A binder for the FPG and IleRS zinc finger-containing protein from Actinomycetes faced a surface of mixed chemistry. The site's helices and loops placed acidic, basic and polar side chains among small nonpolar ones, and covering such a surface means burying hydrocarbon without stranding charges or hydrogen-bonding groups.

The target had this sequence: MTDRAEVSAIANAGPDALSIGVEEFTAALAGSTARIKTVLGDQNLIAGIGNAYSDEILHTAQLSPFAPANRVDAPALLETIREVLGQAREALFDLPPAKVKAAKKRTFCVHGRAGQTCPVCGSTIAEVSYADKSLQYCPGCQTGGKKLSDRRMDRLLK

The starting design, a 91-residue minibinder, was: SIEEYMRLQVLIMNMAGIYIRLKRGVGGLSGDLRREAEELLARLEERMRILKRMRRTGSVERFIRRFNRKGFEALFQELLDSPAVKAVFRQ

Co-folded model of the target and the binder:
């Protein structure tokens, strides 16, 4: 175990996405070849990004959910993370509690909207299913028109 | 309505994502593409400042009433069609 990896694991029982520094975030991404969607959901690396908002963040950044984390422009992605999460918090702040869940869902561009139209480019929103989760993305905005699959998980979940 | 407010927030979030990418990539452009990108960045920054102030003063209804939807939709379409934005996203 390297001293850096050991220190990061101990010190980072999940630094919050709204407060993590750009240098720490850049190092976390640079140290991983995993898909960026997976890294954004790893609460041991970054806390505070749920499954729905990781879809929305990647759509807003126009990044493939399958892009290797170490190839992503980390400062730009962190700015997008902060903007998406910050705007969501601001948008929901004044709503009656009974309306929050429905209103949140209606602001999603891609999450939960497989088969529907992307509001940015008009492409049909696609889905990759795995285990107990799914991800939704816009092929037009995020993958150059290419549909993504995890063939192992697609077969198991069918 | 709350629904209209949230649709406007989606538009704003998508424009912010384009802004972040354009701002980070403008240094890699030259000539007319760079000048176009810098002009778009200035317009986007002004719009973001105005929106931040509007949110601070606001109820949902006041925000909807004051939000320049046609102006924002036109700027969003201009960003989608921009050669400078396309050049940055190809980087």
């Amino acid at each position: 175990m390297t001293d850096r990896a050991e220190v990061s694991a101990i010190a980072n029982a999940g630094p919050d996405a709204l407060s993590i520094g750009v240098e720490e975030f850049t190092a976390a991404l640079a140290g991983s070849t995993a898909r960026i969607k997976t890294v954004l959901g790893d609460q041991n690396l970054i806390a505070g990004i749920g499954n729905a908002y990781s879809d929305e963040i990647l759509h807003t950044a126009q990044l493939s959910p399958f892009a290797p984390a170490n190839r992503v422009d980390a400062p730009a992605l962190l700015e997008t993370i902060r903007e998406v999460l910050g705007q969501a918090r601001e948008a929901l702040f004044d709503l009656p509690p009974a309306k929050v869940k429905a209103a949140k869902k209606r602001t999603f561009c891609v999450h939960g909207r497989a088969g529907q139209t992307c509001p940015v480019c008009g492409s049909t929103i696609a889905e990759v299913s795995y285990a107990d989760k799914s991800l939704q993305y816009c092929p037009g905005c995020q993958t150059g028109g290419k549909k993504l699959s995890d063939r192992r998980m697609d077969r198991l979940l069918k | 309505s709350i629904e209209e407010y949230m649709r406007l927030q989606v538009l704003i979030m998508n424009m912010a994502g384009i802004y972040i990418r354009l701002k980070r990539g403008v240094g890699g452009l030259s000539g007319d593409l760079r000048r176009e990108a810098e002009e778009l960045l200035a317009r986007l920054e002004e719009r973001m400042r105005i929106l931040k102030r509007m949110r601070r003063t606001g109820s949902v209804e006041r925000f909807i009433r004051r939000f320049n939807r046609k102006g924002f939709e036109a700027l969003f379409q201009e960003l989608l069609d921009s050669p400078a934005v396309k050049a940055v996203f190809r980087q």

All structures and effects on binding described here came from computation, and none was measured. Each mutant was compared with its parent, the best design up to that point. The first parent had no reliably modelled position on the target.

## Mutant 1: M15N

M15N, in the binder's first helix, ranked worse than the parent. It replaced a flexible nonpolar side chain with a short amide less suited to helices, but neither design docked convincingly, so no contact could explain the decline.

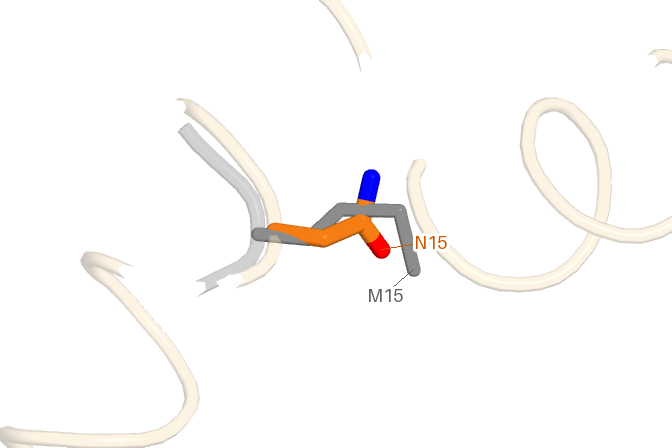
M15N, with the old binder laid onto the new pose and no target residue near enough to draw; close-ups show old side chains in gray, new ones in orange and target residues in blue. In every panel, a dashed line is a polar contact in that particular model; only those that persist from model to model count as bonds in the text.

## Mutant 2: R55Y

With R55Y, in a binder loop, computed binding went down. An aromatic ring took the place of a positive charge, though the placement on the target remained too uncertain to say why this mattered.

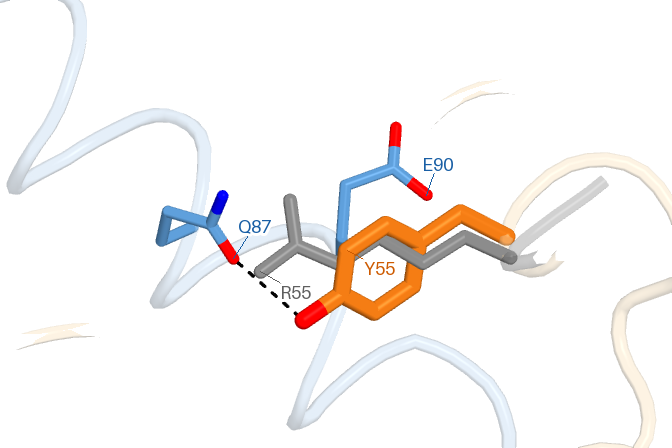
R55Y, with target residues Q87 and E90.

## Mutant 3: F76L

F76L, in the fourth helix, left predicted affinity about the same. The smaller side chain kept the position hydrophobic, the docking stayed unresolved, and the parent was retained.

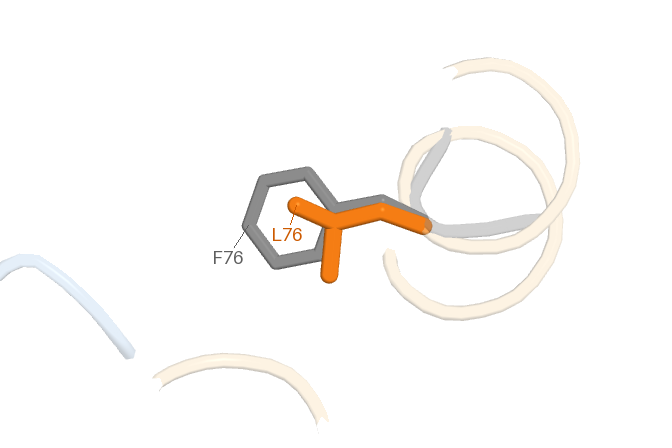
F76L, with the old binder laid onto the new pose and no target residue within drawing range.

## Mutant 4: R21A and R55Y

Combining R21A in the first helix with R55Y gave a predicted loss. Two arginines were removed and no dependable pose emerged. Since R55Y had ranked worse by itself, the effect of the alanine was unclear.

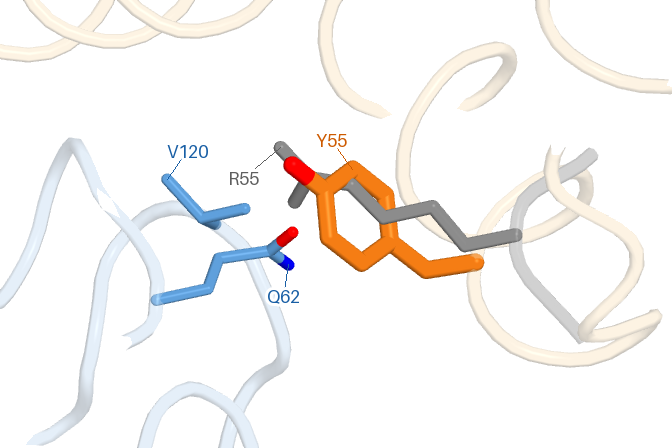
R55Y in the double mutant, with the old binder laid onto the new pose, and target residues Q62 and V120.

## Mutant 5: R21I

R21I scored below the parent. Isoleucine lacks the reach, charge and hydrogen-bond donors of arginine, but with both poses in doubt, the cost could not be traced to any target residue.

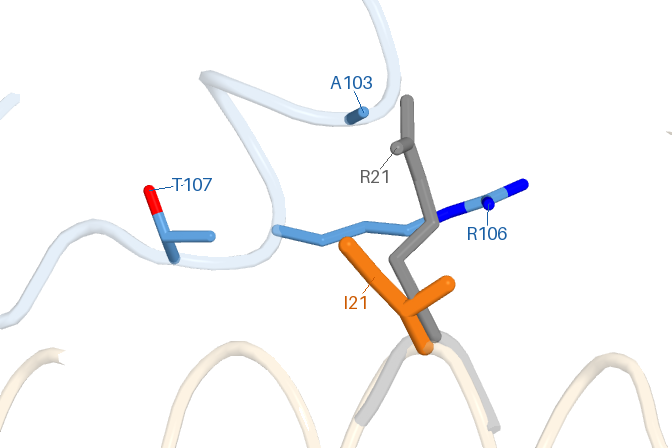
R21I, with the old binder laid onto the new pose, and target residues A103, R106 and T107.

## Mutant 6: N14S and I20D

Predicted affinity decreased when N14S and I20D were made together in the first helix. One shortened a polar side chain and the other made a hydrophobic position acidic. The complex was still poorly defined, and neither mutation could be singled out.

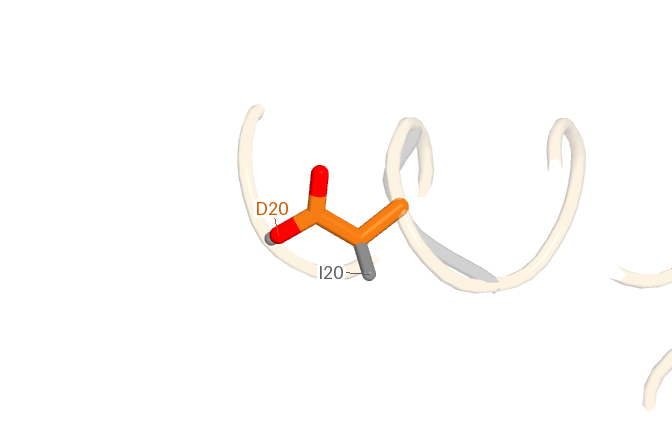
I20D, with the old binder laid onto the new pose and no target residue close enough to appear.

## Mutant 7: A16L

A16L, also in the first helix, brought a large predicted gain. The binder now had a credible pose, in which L16 lay against E83 on a target helix. Even glutamate offers nonpolar carbons along its stem, and leucine probably reached surface that alanine could not, helping the binder settle. This mutant became the parent.

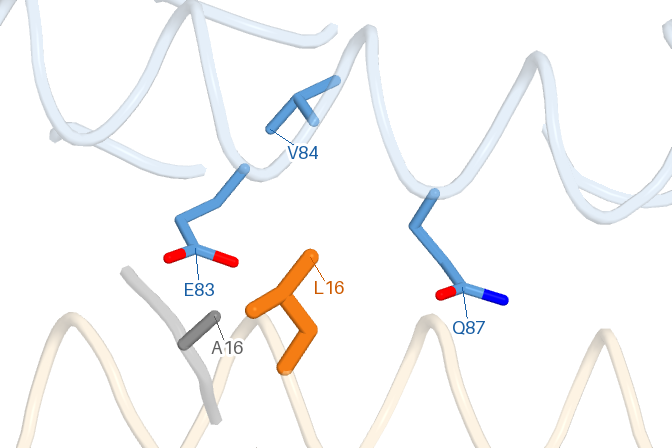
A16L, with target residues E83, V84 and Q87.

## Mutant 8: R21K

R21K ranked far worse, although it kept the positive charge. The arginine had hydrogen-bonded to both the backbone and side chain of target H59, while packing against H59, Q62 and V120. Lysine kept only the Q62 contact, and the binder shifted. The position therefore seemed to need the broad, multiply donating guanidinium group, in keeping with the earlier result for isoleucine.

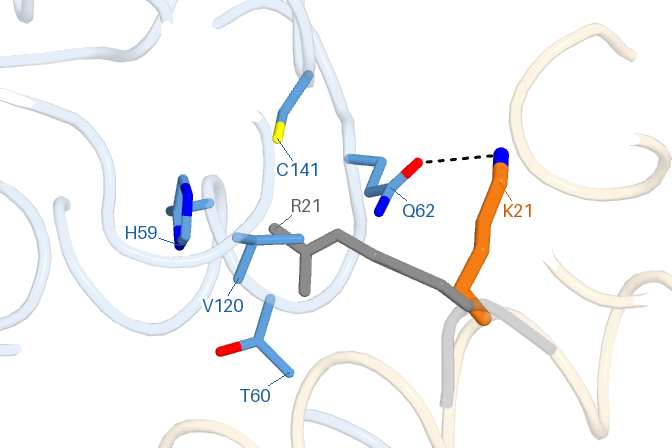
R21K, with target residues H59, T60, Q62, V120 and C141.

## Mutant 9: I2L and F89Q

Computed binding went up with I2L and F89Q, at opposite ends of the binder. In the first helix, I2 had touched target P96 and K99, whereas L2 touched only K99. In the fifth, F89 had rested on target V120, whereas Q89 lay against Q62 and formed a backbone hydrogen bond with it. Binder R21 also gained a hydrogen bond to the target's T60 backbone and contact with C141. These additions may have outweighed the lost packing, but the contribution of each mutation was unknown. Both were carried forward.

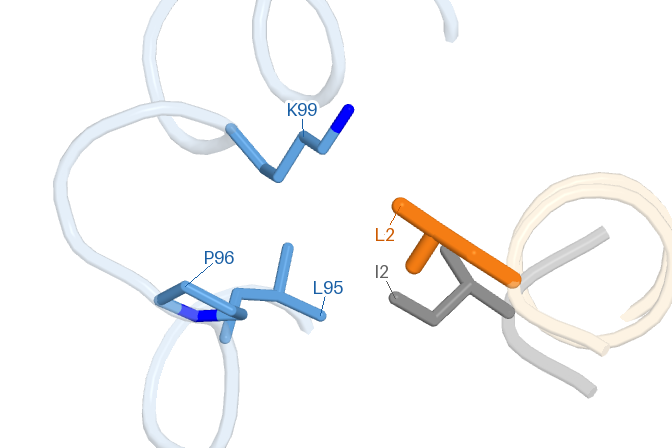
I2L, with target residues L95, P96 and K99.

## Mutant 10: Q9D

Q9D, in the first helix, caused a large predicted loss. The glutamine had hydrogen-bonded to target Q87 and packed against A91, and with aspartate the binder no longer held a reliable pose. Aspartate is shorter and, once ionized, has no side-chain hydrogen to donate. Its charge may also have been unwelcome beside a target helix carrying E83 and E90.

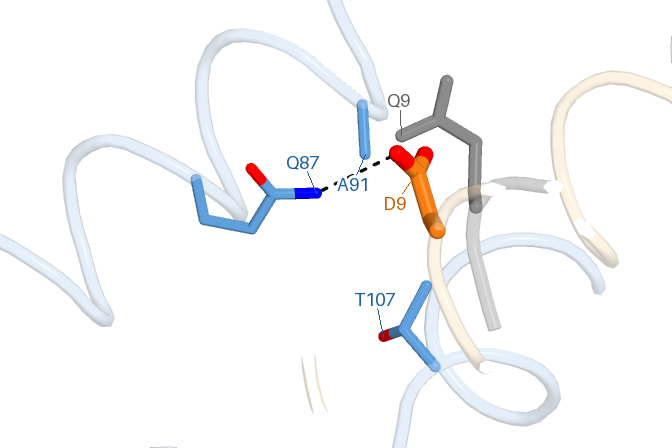
Q9D, with target residues Q87, A91 and T107.

## Mutant 11: V88E

V88E, in the fifth helix, scored far below the parent. Valine and glutamate each only grazed target Q62, so the damage appeared indirect. Binder I18 lost contact with target V120, R21 lost C141, and Q89 lost its backbone hydrogen bond to Q62. A charge at this formerly nonpolar position may have disturbed how the binder's helices sat against the target.

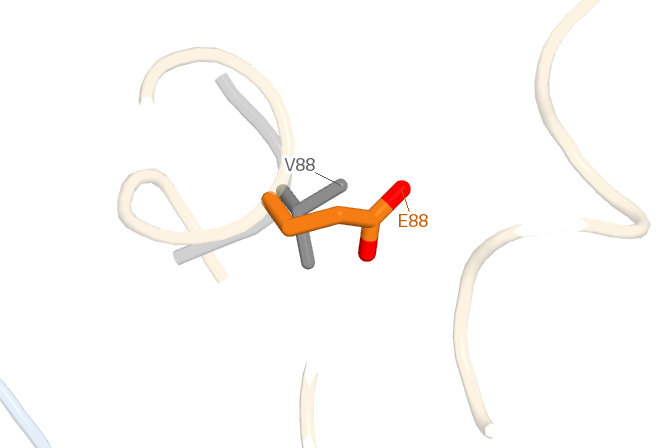
V88E, with no target residue near enough to be shown.

## Mutant 12: N14F

Predicted affinity decreased sharply with N14F, in the first helix. Asparagine had packed against P119 in a target loop, and phenylalanine kept that contact while adding C109. The contacts alone did not account for the result, although the rigid ring may have been too bulky for the space.

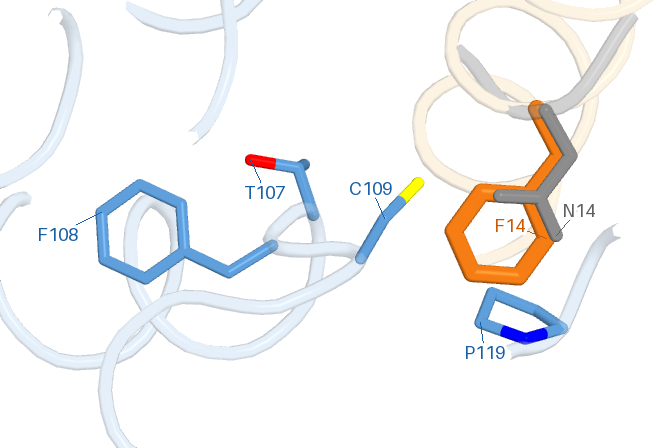
N14F, with target residues T107, F108, C109 and P119.

## Mutant 13: K52R

K52R, in the second helix, ranked worse. Lysine had made no lasting contact with the target, and arginine merely brushed target E83. The opposite charges formed no salt bridge, and the reason for the decline was not evident.

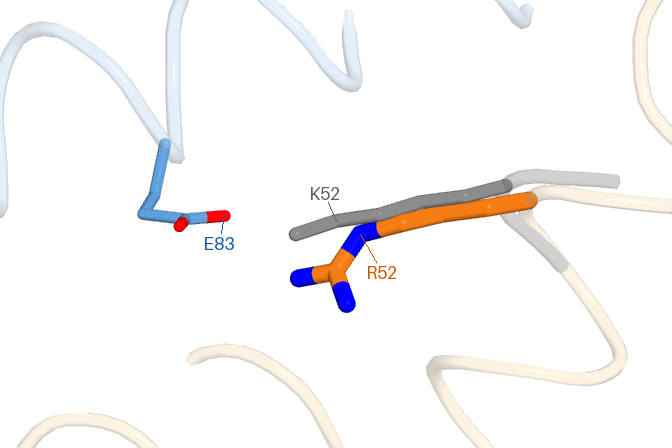
K52R, with target residue E83.

## Mutant 14: Y5K and Q9D

Computed binding went down steeply for Y5K with Q9D. In the first helix, Y5 had hydrogen-bonded to the backbone of target A91 and packed against A91 and L95, next to the Q9 contacts with Q87 and A91. The mutant had no well-defined pose. Q9D alone had done the same, so this showed only that lysine at position 5 did not compensate.

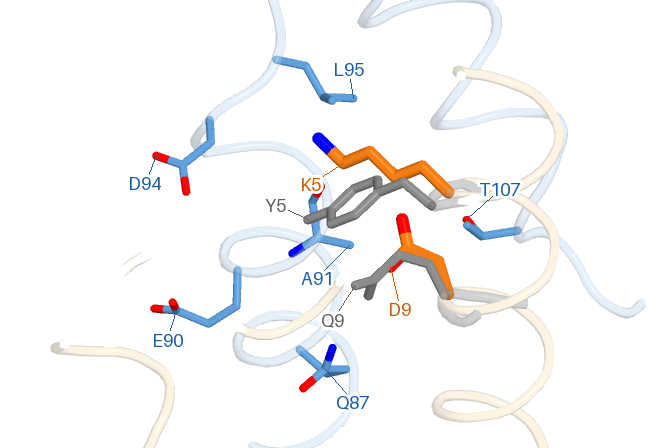
Q9D and Y5K, with the mutant laid onto the parent's pose, and target residues Q87, E90, A91, D94, L95 and T107.

## Mutant 15: Q9D and F76K

Q9D paired with F76K gave a large predicted loss. Binder F76 had made only glancing contact with target P119, whereas Q9 had supplied the hydrogen bond to Q87. The pose again became uncertain, as in every mutant carrying D9, which masked any effect of the lysine.

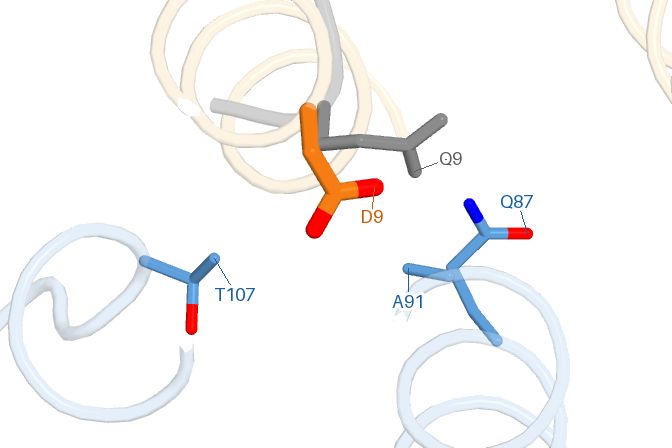
Q9D in the mutant also carrying F76K, with target residues Q87, A91 and T107.

## Mutant 16: G17I

G17I, in the first helix, increased predicted affinity. Glycine had scarcely reached target T60, whereas isoleucine packed against H59, T60, C109 and V120. The branched side chain apparently filled a hollow between a target helix and neighbouring loops, and replacing glycine may also have steadied the binder's helix. Although binder M13 lost its contact with target T107, the mutation was kept.

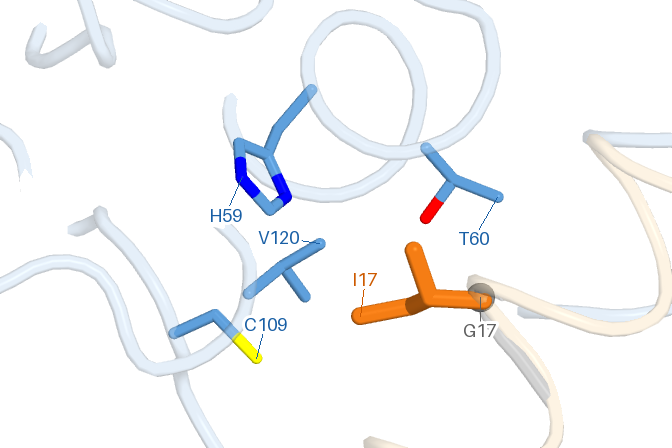
G17I, with target residues H59, T60, C109 and V120.

## What the target favored

The best design carried I2L, A16L, G17I and F89Q. It ranked far better than the start and had a confidently modelled interface.

Its sequence was: SLEEYMRLQVLIMNMLIIYIRLKRGVGGLSGDLRREAEELLARLEERMRILKRMRRTGSVERFIRRFNRKGFEALFQELLDSPAVKAVQRQ

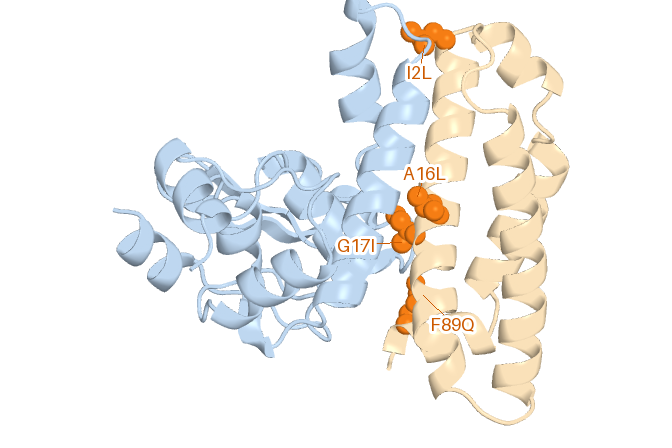
The final complex, with the target in pale blue, the binder in pale orange and side chains differing from the start as orange spheres.

The predictions favored an interface carried mainly by the binder's first helix, with aliphatic side chains at its middle. Leucine suited position 16, finally resting on target Q87, and isoleucine suited position 17, between target H59, T60, C109 and V120. Two polar positions flanked them. Position 9 favored glutamine, hydrogen-bonded to target Q87, and position 21 favored arginine, bonded to the backbone of target H59 and T60.

Other modelled contacts were less directly tested. Binder Y5 lay on target A91 and L95, and binder Q89 met target Q62. Salt bridges joined binder E3, K23 and R56 to target R106, E79 and E90, respectively.

The predictions argued against acidic residues at binder positions 9 and 88, lysine or isoleucine at 21 and phenylalanine at 14, as well as M15N, K52R and R55Y. Added bulk was favored where alanine or glycine had apparently left room, but neither an extra contact nor a conserved charge was enough to ensure a predicted gain.